Engineer: What is the target?

Analyst: A CHC2 zinc finger domain-containing protein from Bacteroidales, possibly just one domain of it. The site spans strands and neighbouring loops.

Engineer: The target sequence is: MERTEIDAMRHIPLADFLARLGHEPVRRSGNELWYRAPYRNERTPSFRVNVAKQLWYDFGTGKGGDIFTLAGEFIGSNDFMEQVKFIAETANMPMPVPEVSKPTFLPKPSEPAFEGVEA

The starting nanobody is: QVQLQESGGGLVQPGGSLRLSCAASGRLSDNHVTSWFRQAPGKEREFVAVADFSAGLAFYADSVQGRFTVSRDDAKNTVYLQMNSLKPEDTAVYYCAIVDFDEGFNRSTYWGQGTQVTVSA

Co-folded model of the target and the binder:
């Protein structure tokens, strides 16, 4: 694998990578995509991708990172070259047809006082 | 440095209701996300709910869907978990967690110490 190919992997959108692996978001809100965690058995959408930063976070486990660490979760490995190989193999897969899911939404909160007064 | 304090737990009969509170004692960004977990004796911690209040989104575990609701009171800097139609299997210590993100997308995670909920006749 050439270095320029690896550097190009940093620009693969996380949502495209996940779609090729059969995972579609259950909800979009601005720059955030919510998923059922794609690498563990969780039915609740507790996994989030920020499309502007191309970072993910799993609120169920406290893990997060980029495309390489996400590949690591799929294959159970922190070996960078194994992660690279998985990403390359995934990039050769066809993009599957999206399947629509409906998440549960909060009622809109009553008028909040701004400045971290949530929680 | 943010500290979280859960309260509102207790003993309740099946079919009853409780409201748990998670009060934050510090500054949080507008981007923070609240999660609720629970752990029964001898069992692994279970994910209950996640809420992104700035986006108006919440998601619930199947076991609590339709019975539990998250909400917040911005003036009190407090998040709530309203638990209705409680069942004995809801018996657990309940924890709130907040993940706060800065502008560089660095994260800080805060945990409460837990509050006991017991559902029995």
């Amino acid at each position: 694998m050439e270095r320029t190919e690896i550097d190009a992997m940093r620009h693969i959108p996380l949502a495209d990578f996940l779609a090729r692996l059969g995972h579609e978001p259950v909800r979009r809100s601005g720059n955030e995509l919510w998923y059922r965690a794609p690498y563990r058995n969780e039915r609740t959408p507790s996994f989030r991708v920020n499309v502007a930063k191309q970072l993910w976070y799993d609120f169920g486990t406290g893990k997060g990172g980029d495309i390489f660490t996400l590949a690591g979760e799929f294959i159970g490995s922190n070996d960078f070259m194994e992660q690279v190989k998985f990403i390359a193999e995934t990039a050769n897969m066809p993009m599957p047809v999206p399947e629509v899911s409906k998440p549960t939404f909060l009622p809109k909160p009553s008028e909040p006082a701004f400045e971290g007064v949530e929680a | 440095q943010v500290q979280l304090q859960e309260s509102g737990g207790g003993l309740v009969q099946p079919g009853g209701s409780l409201r748990l509170s998670c009060a934050a004692s510090g500054r949080l960004s507008d981007n923070h996300v609240t999660s609720w977990f629970r752990q029964a004796p001898g069992k692994e911690r279970e994910f209950v709910a996640v809420a992104d209040f700035s986006a108006g989104l919440a998601f619930y575990a199947d076991s609590v869907q339709g019975r539990f609701t998250v909400s917040r009171d911005d003036a009190k800097n407090t998040v709530y978990l309203q638990m209705n139609s409680l069942k004995p299997e809801d018996t657990a210590v309940y924890y709130c967690a907040i993940v706060d993100f800065d502008e560089g997308f660095n994260r800080s995670t805060y945990w409460g110490q837990g509050t006991q909920v017991t559902v029995s006749a």

How do they meet?

Analyst: These structures and outcomes are all model predictions, untested by experiment. Numbering is sequential along each chain, not an antibody scheme. The binder's CDR2 covers target R27 and W34, its CDR3 lies against target N50, K53, L55, Y57 and F59, and its framework meets target T44, S46 and G60.

Engineer: What does the substitution G104D in the binder's CDR3 do?

Analyst: The mutant ranks higher and becomes the running best. The pose shifts, but neither residue makes a steady target contact, so contacts don't explain the gain.

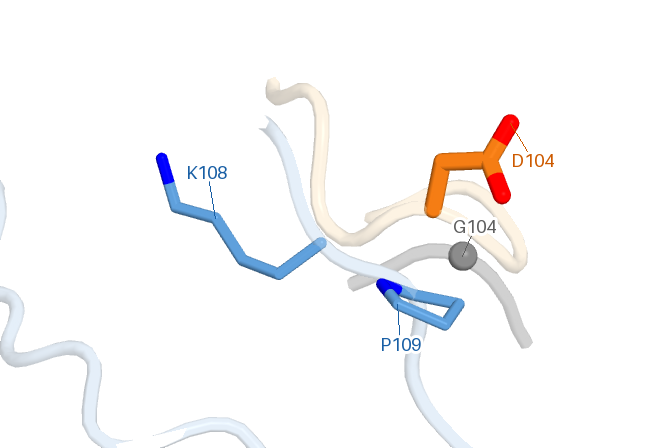
G104D near target K108 and P109, with the old side chain gray, the new one orange and target residues blue. Here and below, any dashes link polar atoms that lie close in one sampled model; the description keeps to bonds found in a majority of the models.

Engineer: And F53N, G56E and L57H in CDR2, with F101Q in CDR3?

Analyst: Predicted binding is far weaker, with no reliable placement. Binder L57 lay against target R27, and binder F101 against target Y57 and F59. Polar replacements may suit those surfaces poorly.

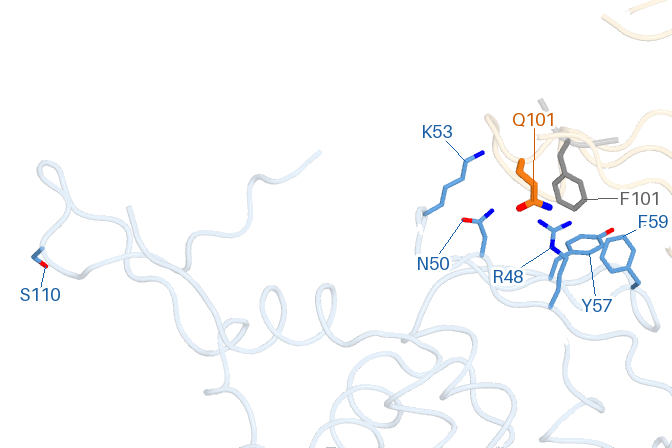
F101Q near target R48, Y57 and F59.

Engineer: What about N31K in CDR1, with A55Q, F101V and D102I?

Analyst: That ranks far lower. The pose shifts and binder Q55 hydrogen-bonds to target S29, but the small valine at 101 loses target Y57 and F59, a plausible cost. Binder positions 31 and 102 remain without steady contacts.

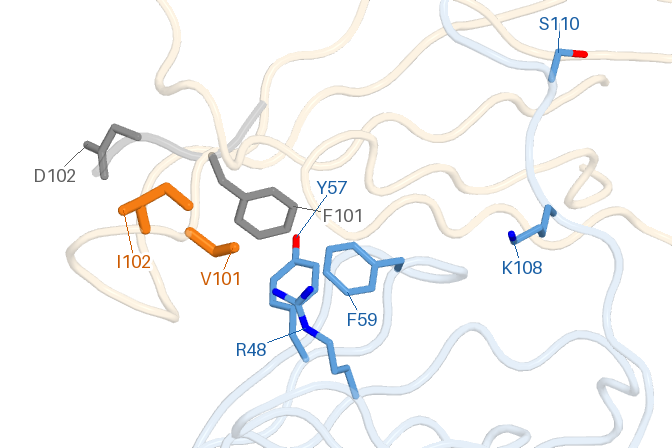
F101V and D102I near target R48, Y57 and F59.

Engineer: How do S54R in CDR2 and R107P in CDR3 fare?

Analyst: They are predicted to boost binding, and both join the running best. The pose shifts. Binder position 54 has no steady contact either way, while proline rests against target Y57 as arginine did. Proline may stiffen the loop, though neither substitution is isolated.

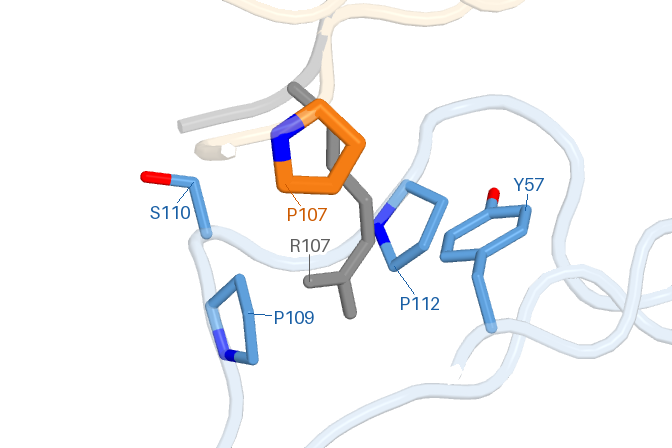
R107P near target Y57 and P112.

Engineer: Suppose we combine H32Y, V99T, D104G and P107R?

Analyst: The modelled interaction gets weaker. In a shifted pose, binder positions 99 and 107 keep their partners and 32 still has none. Glycine loses binder D104's light contact with target K53 and L55. Undoing two earlier substitutions may be the cost.

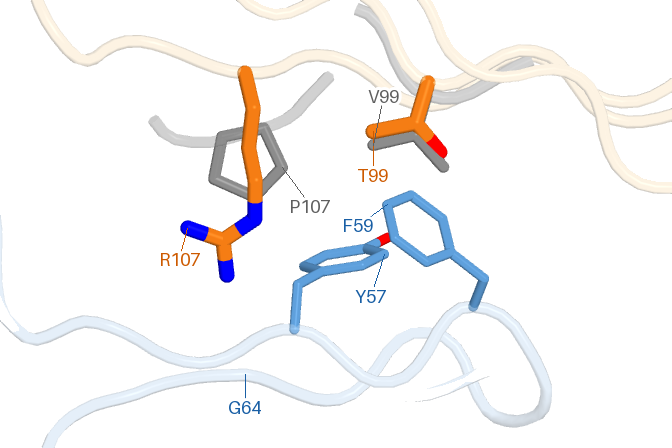
P107R and V99T near target Y57 and F59.

Engineer: What of F101L and F105L, both in CDR3?

Analyst: The mutant is predicted to bind much worse. Binder L101 still reaches target Y57 and F59, while position 105 trades target N50 and K53 for L55. Leucine is hydrophobic too, so the broad ring may matter at one or both positions.

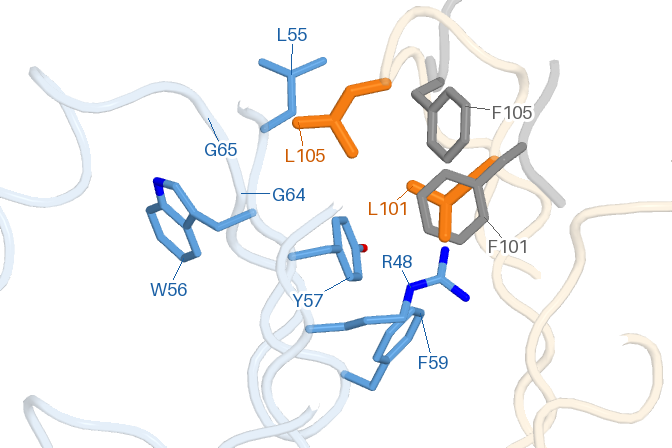
F105L and F101L near target L55, Y57 and F59.

Engineer: And V99T alone?

Analyst: It ranks about level, so the running best stays. Threonine resembles valine in shape and keeps its contacts with target Y57 and F59.

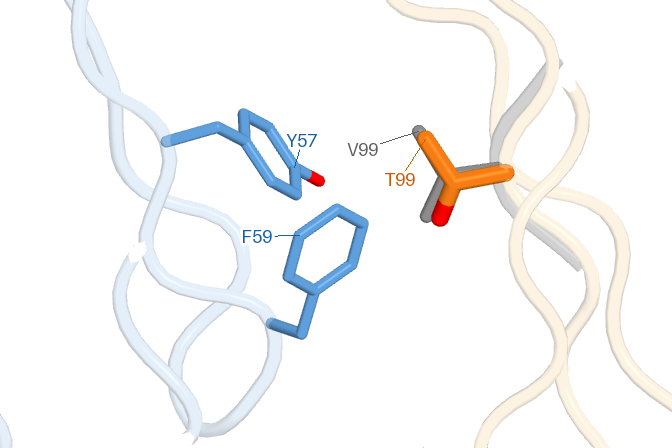
V99T beside target Y57 and F59.

Engineer: How about H32Y, A58T, D104G and P107R?

Analyst: They are predicted to diminish binding. Binder positions 32 and 58 make no steady contact, and 107 stays on target Y57. Binder position 104 loses its light contacts, and F105 leaves target N50. Both mutants sharing H32Y and these reversions fall behind, suggesting the cause lies among those three.

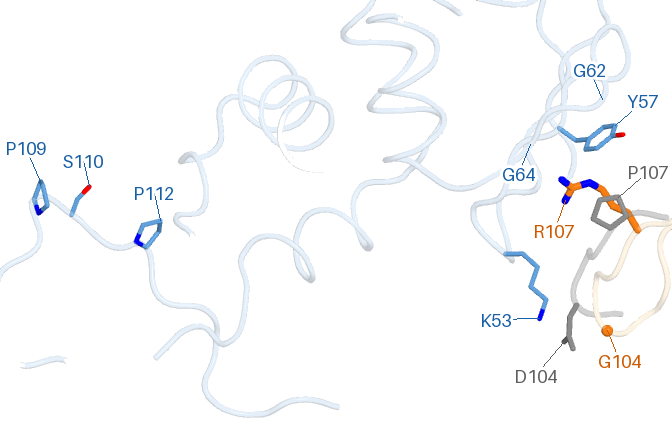
P107R and D104G near target K53 and Y57.

Engineer: What happens with A58T, F59L, F105W and S108T?

Analyst: This mutant is predicted to bind more tightly, and all four carry forward. Binder W105 keeps target N50 and K53 and adds R48 and L55. Its larger ring may help by covering their long side chains, though the credit can't be separated. Binder L59 retains target R27, W34 and P45, binder T58 grazes that arginine, and T108 has no steady partner. The gain comes despite binder D52 nearing the like-charged target E32, and binder D62 losing its salt bridge to target R43.

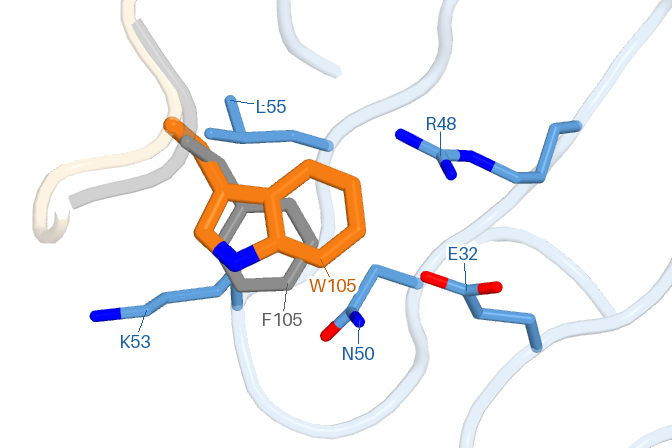
F105W near target R48, N50, K53 and L55.

Engineer: And L57K, L59G, F101W and T109V?

Analyst: Predicted binding falls sharply, and the placement is uncertain. Both binder leucines covered target R27 and W34. Lysine brings positive charge near that arginine and glycine removes a side chain, while tryptophan could crowd position 101.

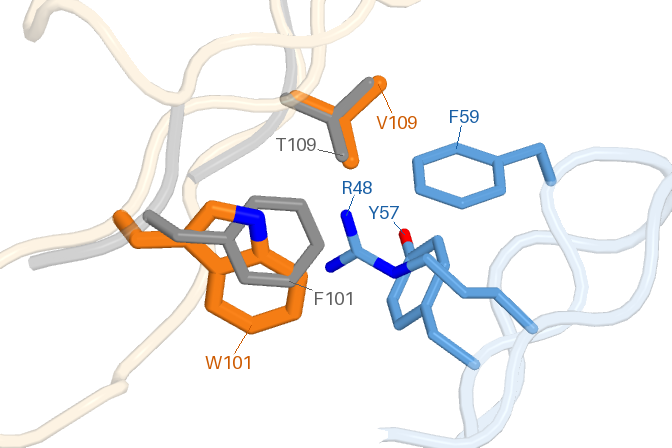
F101W and T109V near target R48, Y57 and F59.

Engineer: What about S35H, T58S, L59G and F101E?

Analyst: It ranks far lower, without a dependable pose. Binder S35 and T58 made only light contacts. Likelier costs are stripping binder L59 from target W34 and putting a charge against target Y57 and F59.

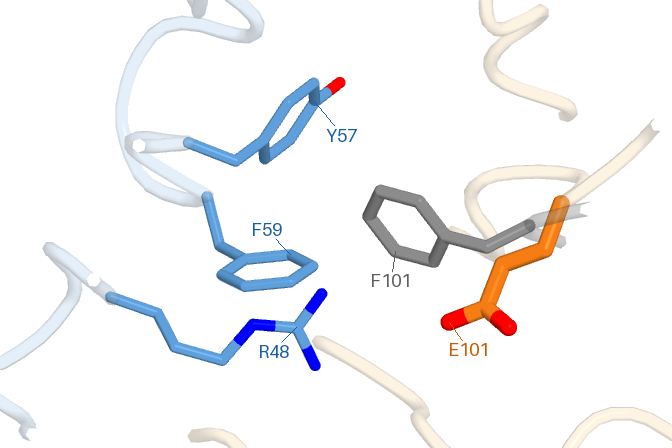
F101E near target R48, Y57 and F59.

Engineer: Take L57F, F101S, D104G and W105R.

Analyst: The modelled interaction gets much weaker, and no trustworthy arrangement emerges. Two binder rings that covered the target are gone, and arginine at 105 could be repelled by target R48 and K53.

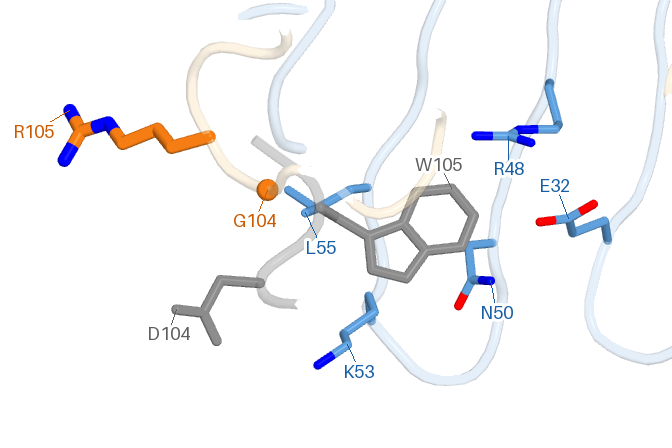
W105R and D104G near target R48, N50 and K53.

Engineer: What does V99T do on the current running best?

Analyst: Predicted binding is essentially unchanged, and it is not kept. Threonine holds target Y57 and F59, and binder W105 also reaches that tyrosine. A hydroxyl seems tolerable at 99.

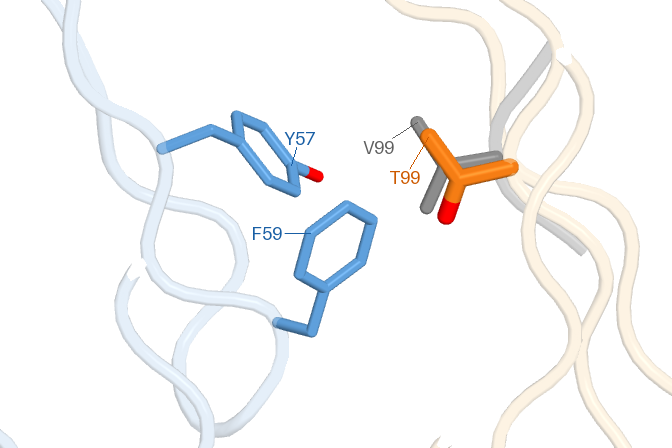
V99T beside target Y57 and F59.

Engineer: And D52G in CDR2 with T109D in CDR3?

Analyst: The mutant is predicted to bind far more weakly, with no settled pose, despite removing an acid near target E32. Glycine might loosen CDR2, or aspartate might suit target Y57 poorly where binder T109 brushed it. Contacts can't decide.

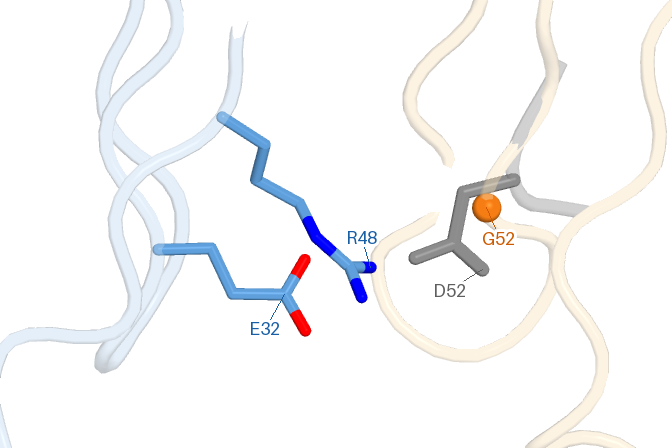
D52G near target E32 and R48.

Engineer: How about V50M, D52W, F101A and T109V?

Analyst: That ranks far lower and cannot be placed reliably. Binder V50 sat against target W34 and F59, so added bulk at 50 and 52 may crowd the interface, while alanine removes the ring at 101.

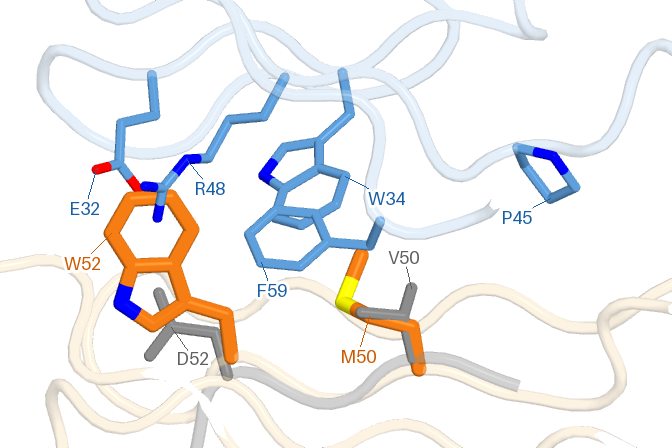
D52W and V50M near target E32, W34 and F59.

Engineer: What do V99L and D104W give?

Analyst: Much worse predicted binding. Binder L99 keeps target Y57 and F59, and binder W104 only skims target K53. The pose shifts, and the framework loses contacts with target G60 and P45 and a salt bridge with target R36. Extra bulk may displace it.

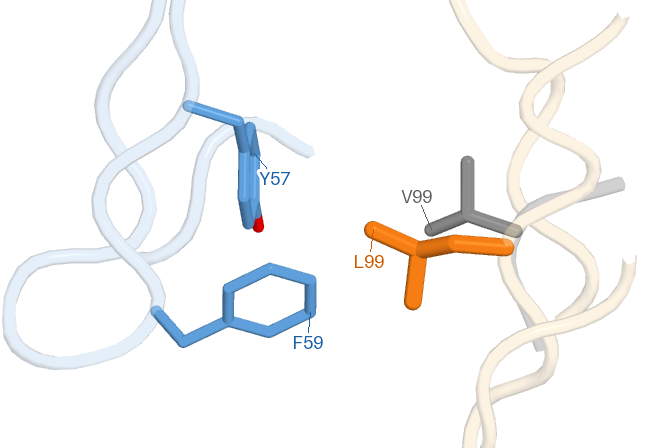
V99L beside target Y57 and F59.

Engineer: And A55L, L59M, V99L and D104N?

Analyst: They are predicted to diminish binding greatly. Binder L55 gains a backbone hydrogen bond to target S29 and touches target E32, but binder M59 loses target R27 and W34, keeping only P45. Positions 99 and 104 keep their partners. The lost coverage or the larger residue at 99 may be responsible.

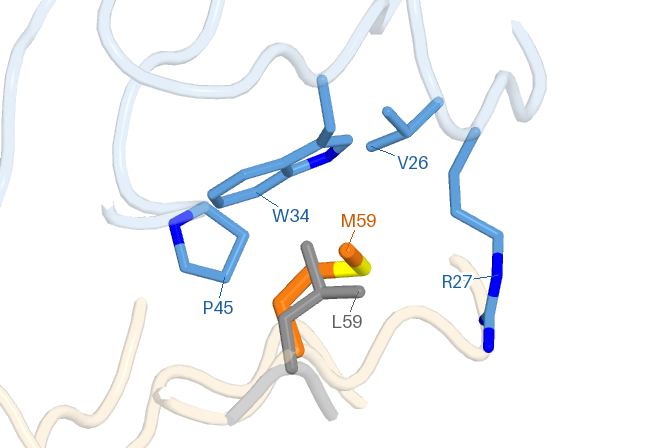
L59M near target R27, W34 and P45.

Engineer: Which design is best overall?

Analyst: The one carrying S54R, A58T, F59L, G104D, F105W, R107P and S108T. It ranks far higher than the start, with a confidently predicted interface.

Its sequence is: QVQLQESGGGLVQPGGSLRLSCAASGRLSDNHVTSWFRQAPGKEREFVAVADFRAGLTLYADSVQGRFTVSRDDAKNTVYLQMNSLKPEDTAVYYCAIVDFDEDWNPTTYWGQGTQVTVSA

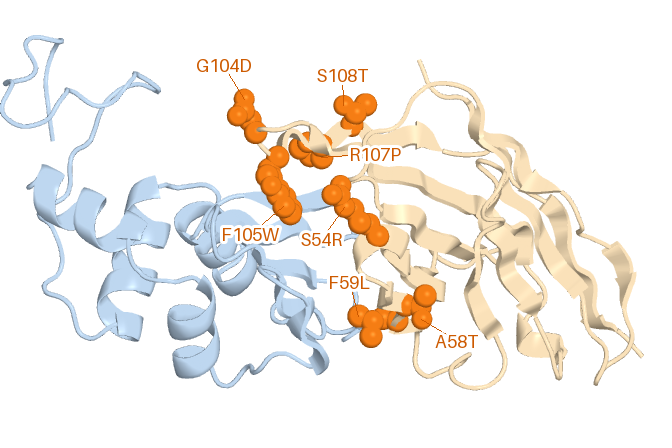
The final complex, target pale blue and binder pale orange, with side chains that differ from the start as orange spheres.

Engineer: So what does this target want from a binder?

Analyst: The predictions favor hydrophobic coverage of its exposed rings. Target Y57 and F59 take binder F101 and a compact valine or threonine at 99, with binder V33 and P107 alongside. Target W34 takes binder V50, L57 and L59, the leucines also covering target R27. A large aromatic at binder 105 spans target R48, N50, K53 and L55. In the framework, binder F37 and F47 cover target G60, and binder D62 pairs with target R36.

They also favor keeping binder D52 and D104, although contacts explain neither well. Avoid replacing binder F101, enlarging 99, putting glycine at 59, or placing polar residues at 57 or positive charge at 105. Those changes always came with others, so each warning is an inference.